The target is the lysozyme inhibitor LprI-like N-terminal domain-containing protein from Gluconobacter.

Target sequence: MKFCYFSGCCITAALLLHPALAASPCDGTSTPDGKACERLHLSQAEAELDRYTEAAIHKMQAGTAPTQTLAHFHQAQAEWKQFRQEECNAVYSAWSDGTIRGTMELICATRLTEGRTYEIWYNWLTFPDSTPPLLPEPPLKRGR

Starting minibinder: GKTSTEGMTPAQRKEALRKYHVDMLKELLSFLLKRNGLPENIAESRRLLAMAQAKEKVSNEEVRDLAIAIPAE

The predicted pose of the binder on its target:
């Protein structure tokens, strides 16, 4: 990679000590590591949902009937959060005799959170014409 | 954060990963068979399990992608 565009002198590469492997739990070799990895994925999905939700709220504030729109949106978010909890509780129960039930519950929460971000983007951050969306289309994993 | 791989030789890590994948894939496959899961998910679980049992490389990402594809009901 070139950092220097004028001369071949780069400031100092020597510090680029390989980060030791304080490796992510996603590089681990155990069920607890896999669960910790999925907890990290959920945290990332929740941060992304928060970012898209904030943008959606700003757009609703500038739209028509913002008070009622926001009131219904906040209620929908509260109900969605309860739905996510109960749906993923059901997943946890369905995996009742497995050591990976906690991991599957967290996968459930991550998928639902990513799906909610997509729905918020679709409903609030796109336009009916060719105006570019206010944020990028969130990726959807998986061929379902 | 530190993981369970700290202090392992590469050979030890490879075997620990293989055992982990075998155990996880057996649970995924068992769940799919008990619930008449989609044939494509059953086939993929068997393929990855056979690879892990034969000491062929399987990644955490491949196993996670399969787990994501399995619906609860």
């Amino acid at each position: 990679m070139k950092f220097c565009y004028f001369s071949g002198c780069c400031i100092t590469a020597a510090l680029l000590l390989h980060p030791a492997l304080a490796a992510s739990p996603c590089d681990g070799t155990s069920t607890p590591d896999g669960k910790a990895c999925e907890r990290l994925h959920l945290s990332q999905a929740e941060a992304e949902l928060d970012r898209y939700t904030e943008a959606a709220i700003h757009k609703m504030q500038a739209g028509t009937a913002p008070t009622q729109t926001l009131a219904h949106f906040h209620q929908a978010q509260a109900e969605w959060k309860q739905f996510r909890q109960e749906e993923c509780n059901a997943v946890y129960s369905a995996w009742s005799d497995g050591t990976i039930r906690g991991t599957m519950e967290l996968i459930c929460a991550t998928r639902l959170t990513e799906g909610r971000t997509y729905e918020i983007w679709y409903n609030w951050l796109t336009f009916p014409d060719s105006t570019p969306p206010l944020l990028p289309e969130p990726p959807l994993k998986r061929g379902r | 954060g530190k993981t369970s791989t700290e202090g392992m030789t590469p050979a030890q890590r490879k075997e620990a990963l293989r055992k982990y994948h075998v155990d996880m894939l057996k649970e995924l496959l068992s769940f799919l068979l008990k619930r008449n899961g989609l044939p494509e998910n059953i086939a993929e679980s068997r393929r990855l399990l056979a690879m892990a049992q034969a000491k062929e490389k399987v990644s955490n990402e491949e196993v996670r992608d399969l787990a994501i594809a399995i619906p609860a009901e």

All structures and effects on binding described here are predicted by computation, and none has been measured.

The first mutant of the starting design carries leucine in place of Phe31 and methionine in place of Arg64. Phe31, in binder helix 1, rests against target Ala94 and Trp95, while Arg64, in helix 3, forms a salt bridge with target Glu38 and hydrogen-bonds to His41. The mutant scores far below the starting design, which remains the current lead. No reliable complex emerges, and this pair alone cannot show which substitution is responsible.

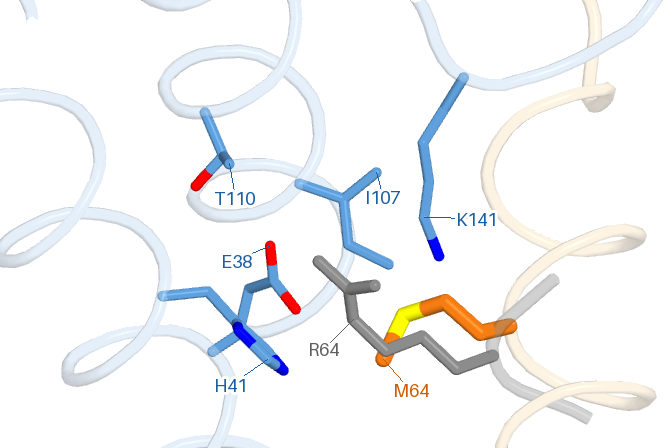
Methionine (orange) in place of binder Arg64 (gray), overlaid on the earlier pose, with target Glu38, His41, Ile107, Thr110 and Lys141 in blue. Dashes in these pictures mark polar contacts in a single prediction; the discussion ignores those that don't recur across predictions.

Histidine in place of Phe31 offers target Ala94 and Trp95 a smaller, more polar ring. It scores about level with the current lead and is not kept. His31 still lies against Trp95, though no longer against Ala94, and binder Ile70 now reaches Trp95 too. A flat ring beside the tryptophan may be enough here.

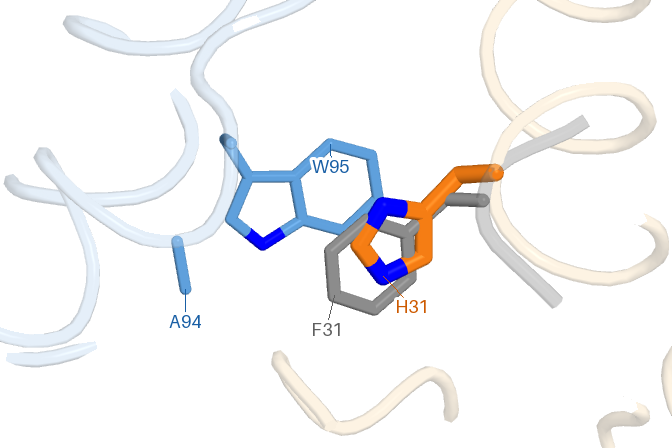
Histidine in place of binder Phe31, beside target Ala94 and Trp95.

Binder Tyr20, in helix 1, lies along target Thr29, Ser30 and Thr31, where a loop runs into a helix. Leucine in place of Tyr20 is predicted to impair binding severely. The binder can no longer be placed with confidence, perhaps because a short, branched side chain cannot cover this stretch as a broad ring does.

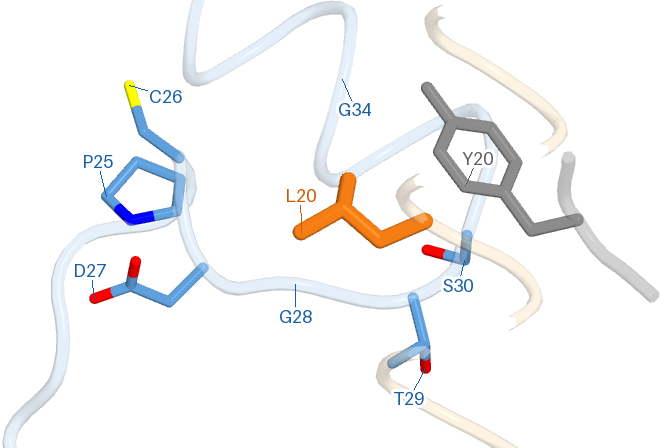
Leucine in place of binder Tyr20, overlaid on the earlier pose, with target Pro25 through Ser30 and Gly34.

Leucine in place of Phe31, now on its own, exchanges the ring against target Ala94 and Trp95 for an aliphatic group. This mutant scores far below the current lead and yields no dependable binding geometry. The substitution is therefore enough to account for the first mutant's decline, without clearing the methionine that accompanied it. Since histidine is tolerated, ring shape probably matters more here than hydrophobicity.

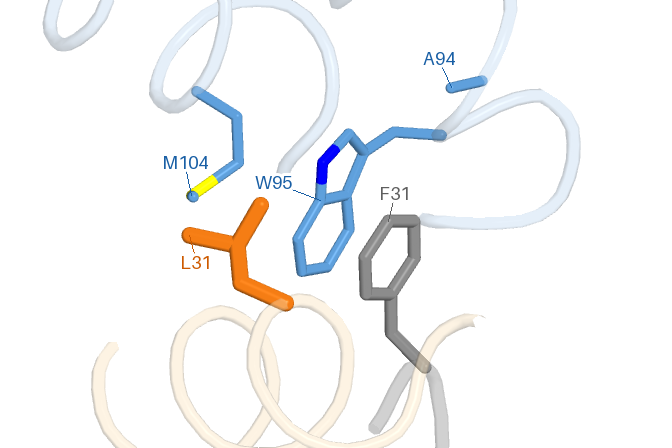
Leucine in place of binder Phe31, overlaid on the earlier pose, with target Ala94, Trp95 and Met104.

Glutamate in place of Arg13 reverses the charge of a helix 1 residue that hydrogen-bonds to the backbone of target Asp27. Predicted binding is essentially unchanged, and the current lead keeps arginine. Glu13 loses the hydrogen bond and only grazes target Asp27 and Thr29, which suggests that the bond contributes little.

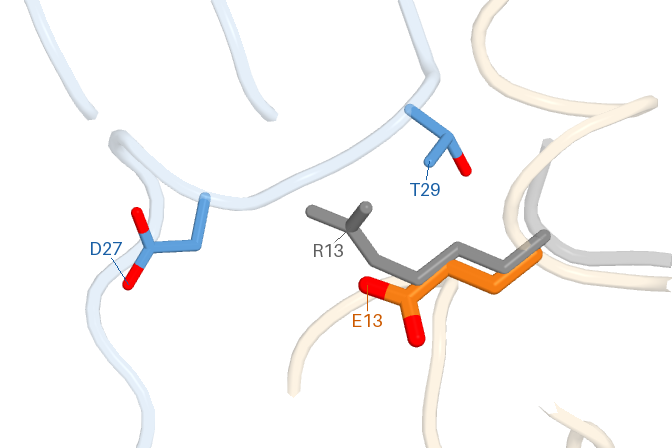
Glutamate in place of binder Arg13, near target Asp27 and Thr29.

Farther along helix 1, binder Lys34 forms a salt bridge with Asp97 in a target loop. With isoleucine in place of Lys34, the design scores far below the current lead. There is no trustworthy complex to inspect. Loss of the charge pair is a plausible cause, although a β-branched hydrophobic residue could also be a poor fit in its own right.

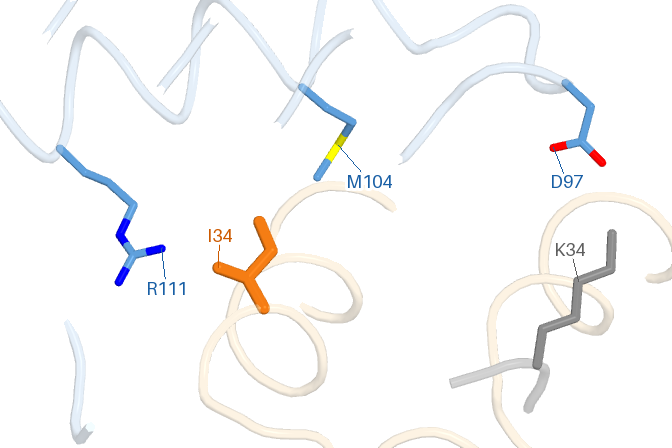
Isoleucine in place of binder Lys34, overlaid on the earlier pose, with target Asp97, Met104 and Arg111.

The neighboring binder residue, Arg35, only brushes target Ala94. Histidine in place of Arg35 is predicted to improve binding, and this mutant becomes the current lead. His35 makes the same marginal contact, while binder Pro71, in helix 3, newly meets target Met104. The contacts at position 35 do not explain the gain, which may be indirect.

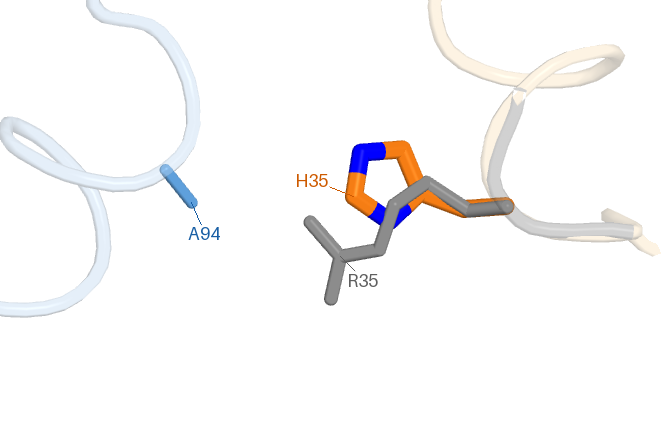
Histidine in place of binder Arg35, near target Ala94.

With His35 carried forward, tyrosine in place of Arg64 puts a neutral ring where the arginine engages target Glu38 and His41. The result scores far below the current lead, and its placement on the target is uncertain. Tyrosine cannot form the salt bridge to Glu38, and its rigid ring may fit poorly against that target helix.

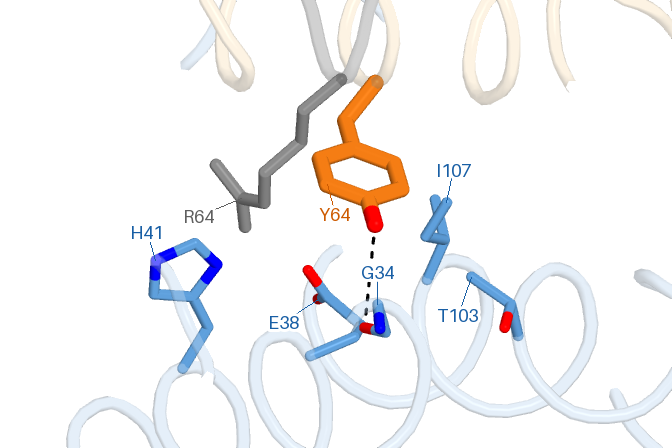
Tyrosine in place of binder Arg64, with target Gly34, Glu38, His41, Thr103 and Ile107.

The next mutant combines phenylalanine in place of Tyr20 with glutamine in place of Glu27. Tyr20 covers target Thr29 through Thr31. Glu27, also in helix 1, sits against the target loop from Gly98 to Ile100, hydrogen-bonding to the backbone of Thr99 and Ile100 and to the Thr99 side chain. The pair scores on a par with the current lead, and neither substitution is adopted. Phe20 covers the same residues, and Gln27 keeps the hydrogen bonds, though its packing narrows to Ile100. Apparently position 20 needs the ring more than the hydroxyl, and position 27 can hold the loop without a negative charge.

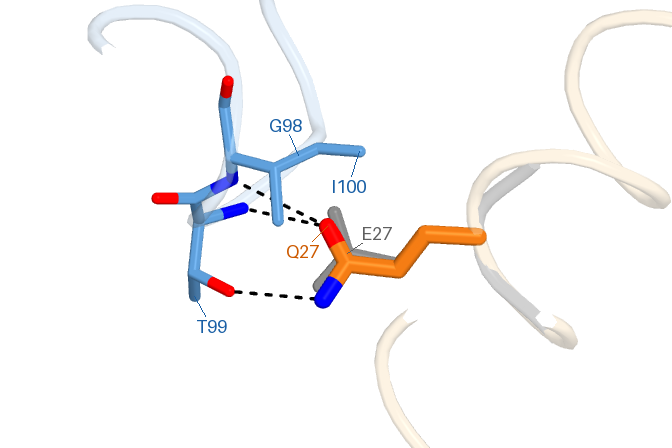
Glutamine in place of binder Glu27, with target Gly98, Thr99 and Ile100.

Phenylalanine in place of Met24 enlarges a flexible helix 1 side chain that leans on target Ile100. It is predicted to impair binding sharply. Phe24 still touches Ile100 and also reaches target Thr103, so lost contact at this position is not the explanation. The stiff ring may be too bulky to sit comfortably between the two proteins.

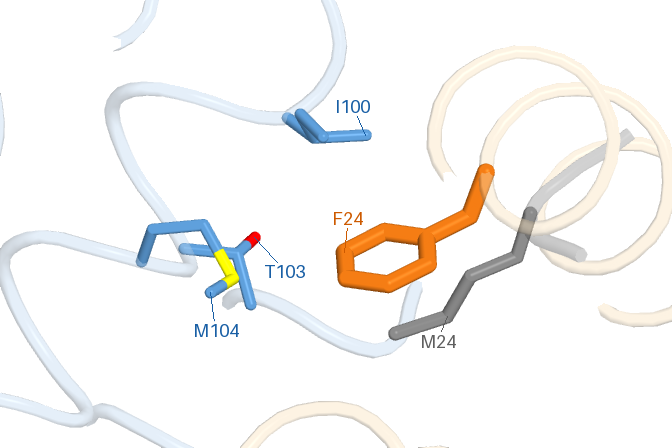
Phenylalanine in place of binder Met24, with target Ile100, Thr103 and Met104.

Two helix 3 substitutions come together in histidine in place of Arg64 and aspartate in place of Ile68. In the current lead, Arg64 engages target Glu38 and His41, and Ile68 contacts target Ile107 and Arg142. The mutant scores far below that design and gives no convincing complex. Histidine is short and mostly uncharged, so probably a weak partner for Glu38, and aspartate would bring a charge next to hydrophobic Ile107. Either or both could be responsible.

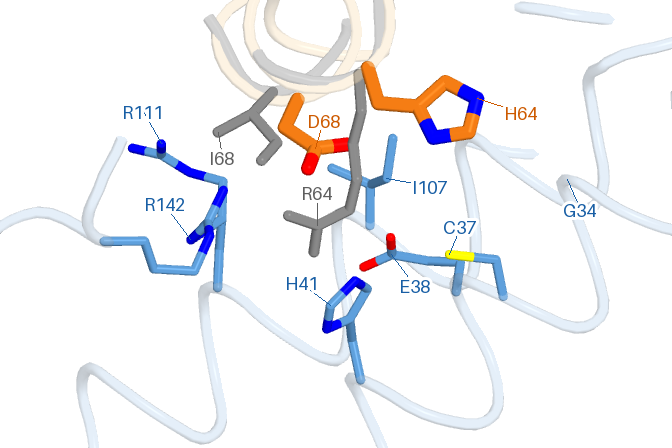
Histidine in place of binder Arg64 and aspartate in place of Ile68, overlaid on the earlier pose, with target Glu38, His41, Ile107, Arg111 and Arg142.

Threonine in place of Ala16, a helix 1 residue touching target Thr29, is paired with leucine in place of Arg64, the partner of target Glu38 and His41. Together they are predicted to impair binding greatly. The binder shifts: Leu64 lies against target Cys37, Glu38 and Ile107 with no salt bridge, and binder Met8, Arg13 and Thr16 meet target Pro32. Binder Tyr20 gains target Gly34, but both it and Thr5 leave Thr29, and Arg13 loses its backbone hydrogen bond. Extra bulk at position 16 or the missing charge at 64 could drive the movement.

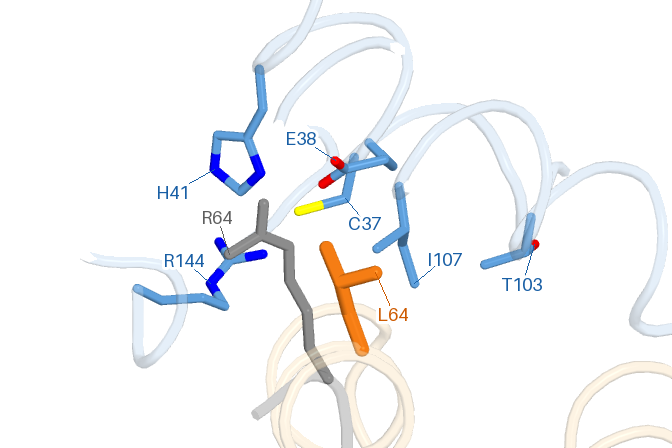
Leucine in place of binder Arg64, with target Cys37, Glu38, His41 and Ile107.

Valine in place of Met24 shortens the side chain facing target Ile100. It scores about the same as the current lead, which retains methionine. Val24 still reaches Ile100. Taken with the phenylalanine result, this suggests that a modest aliphatic group suffices and that a large ring is hard to accommodate.

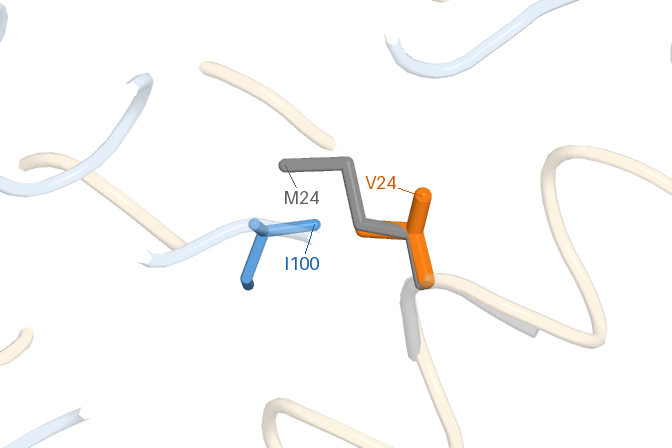
Valine in place of binder Met24, beside target Ile100.

At the end of helix 3, binder Pro71 touches target Met104, and Ala72 just grazes target Arg111. A mutant with aspartate in place of Pro71 and methionine in place of Ala72 scores far above the current lead and replaces it. Asp71 forms a salt bridge with Arg111 and fits against target Ile107 and Cys108, while Met72 extends across target Arg111, Arg142 and Gly143. An acid and a long, flexible side chain plausibly suit this arginine-rich patch, one pairing with a charge and the other covering nonpolar atoms. Removing proline may also free the backbone. Neither substitution is tested alone, so the credit belongs to the pair.

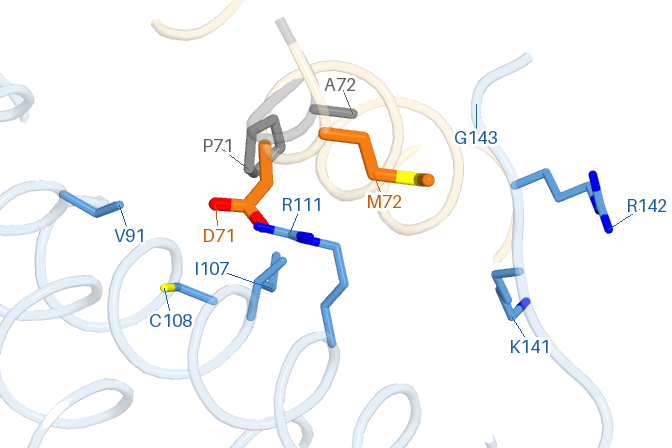
Aspartate in place of binder Pro71 and methionine in place of Ala72, with target Ile107, Cys108, Arg111, Arg142 and Gly143.

Built on His35, Asp71 and Met72, the next mutant has methionine in place of Arg64 and tryptophan in place of Met72. Arg64 still pairs with target Glu38 and rests on His41, though it sits near the like charge of target Lys141. Met72 spans target Arg111, Arg142 and Gly143. The combination is predicted to impair binding heavily. Met64 scarcely reaches the target, and Trp72 retains only Arg111. Binder Asn60 also loses its hydrogen bonds to the backbone of target Cys26 and Gly28, and Asp71 leaves Cys108. Helix 3 appears to loosen at both ends, but the two effects cannot be separated.

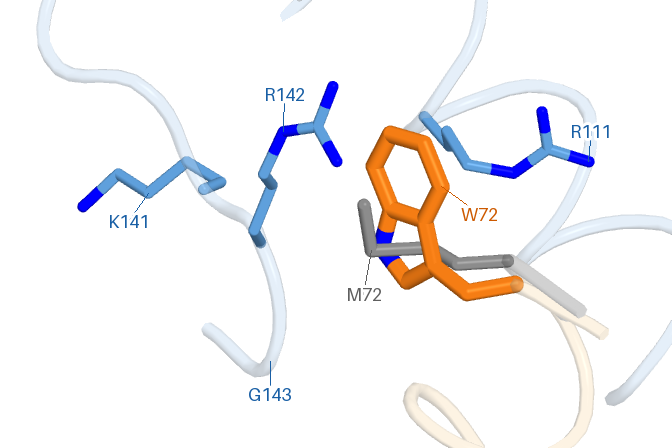
Tryptophan in place of binder Met72, with target Arg111, Lys141, Arg142 and Gly143.

Lysine in place of Arg64 changes the shape of the group facing target Glu38 and His41 while keeping its charge. This mutant scores far below the current lead. The binder docks differently, with Lys64 against target Ser96. Positive charge alone thus seems insufficient, and arginine's longer reach and flat, hydrogen-bonding guanidinium group are probably what suit the site.

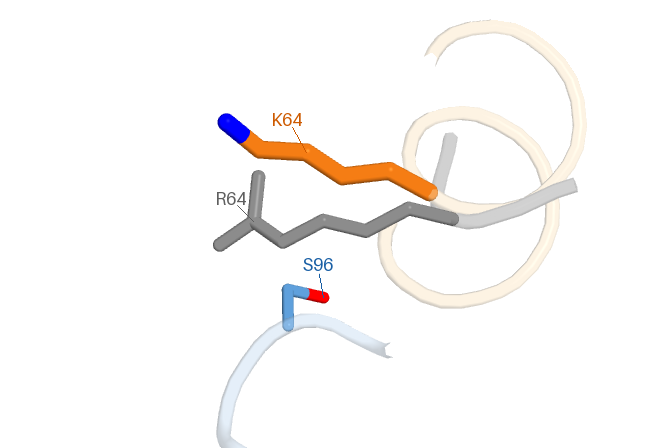
Lysine in place of binder Arg64, with the earlier binder overlaid on the new pose and target Ser96 drawn.

Lysine in place of Leu17, which touches target Thr29 from helix 1, is combined with glutamate in place of Asp71, which contacts target Ile107, Cys108 and Arg111. The mutant scores below the current lead and is not kept. Lys17 still meets Thr29, Glu71 keeps the salt bridge and the other contacts while adding target Met104, and binder Ile68 gains Ile107. These contacts do not explain the decline, and either substitution could cause it.

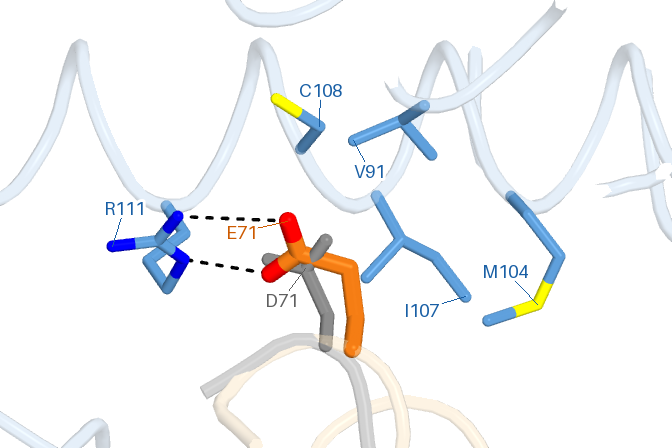
Glutamate in place of binder Asp71, with target Val91, Met104, Ile107, Cys108 and Arg111.

The best design overall carries histidine in place of Arg35, aspartate in place of Pro71 and methionine in place of Ala72. It scores far above the starting design, and its interface is predicted with confidence.

Final sequence: GKTSTEGMTPAQRKEALRKYHVDMLKELLSFLLKHNGLPENIAESRRLLAMAQAKEKVSNEEVRDLAIAIDME

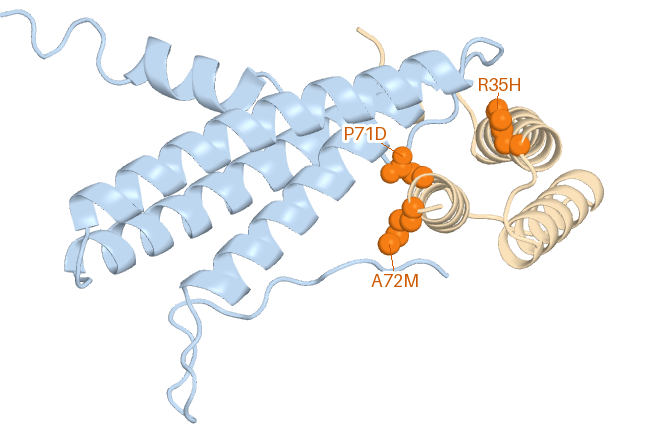
The final complex, with the target in pale blue, the binder in pale orange and the substituted His35, Asp71 and Met72 side chains as orange spheres.

Against this target, the predictions favor an interface carried mainly by binder helices 1 and 3. On helix 1 they favor a ring at position 20 over target Thr29 through Thr31, and another at 31 against target Trp95. Between these belong a modest aliphatic residue at 24 on target Ile100, and glutamate or glutamine at 27 to hydrogen-bond to target Thr99 and Ile100. Lysine at 34 pairs with target Asp97. Histidine is favored over arginine at 35 for unclear reasons, while position 13 tolerates a charge reversal.

On helix 3, the predictions favor keeping arginine at 64 opposite target Glu38 and His41, since every mutant replacing it, alone or in a pair, scores far below its parent. Binder Asn60 holds the backbone of target Cys26 and Gly28, though its importance is untested. Aspartate at 71 and methionine at 72 are favored together around target Arg111. The substitutions to avoid are leucine at either ring position, phenylalanine at 24, isoleucine at 34 and even a conservative replacement of Arg64. Added contacts alone are no assurance of better predicted binding.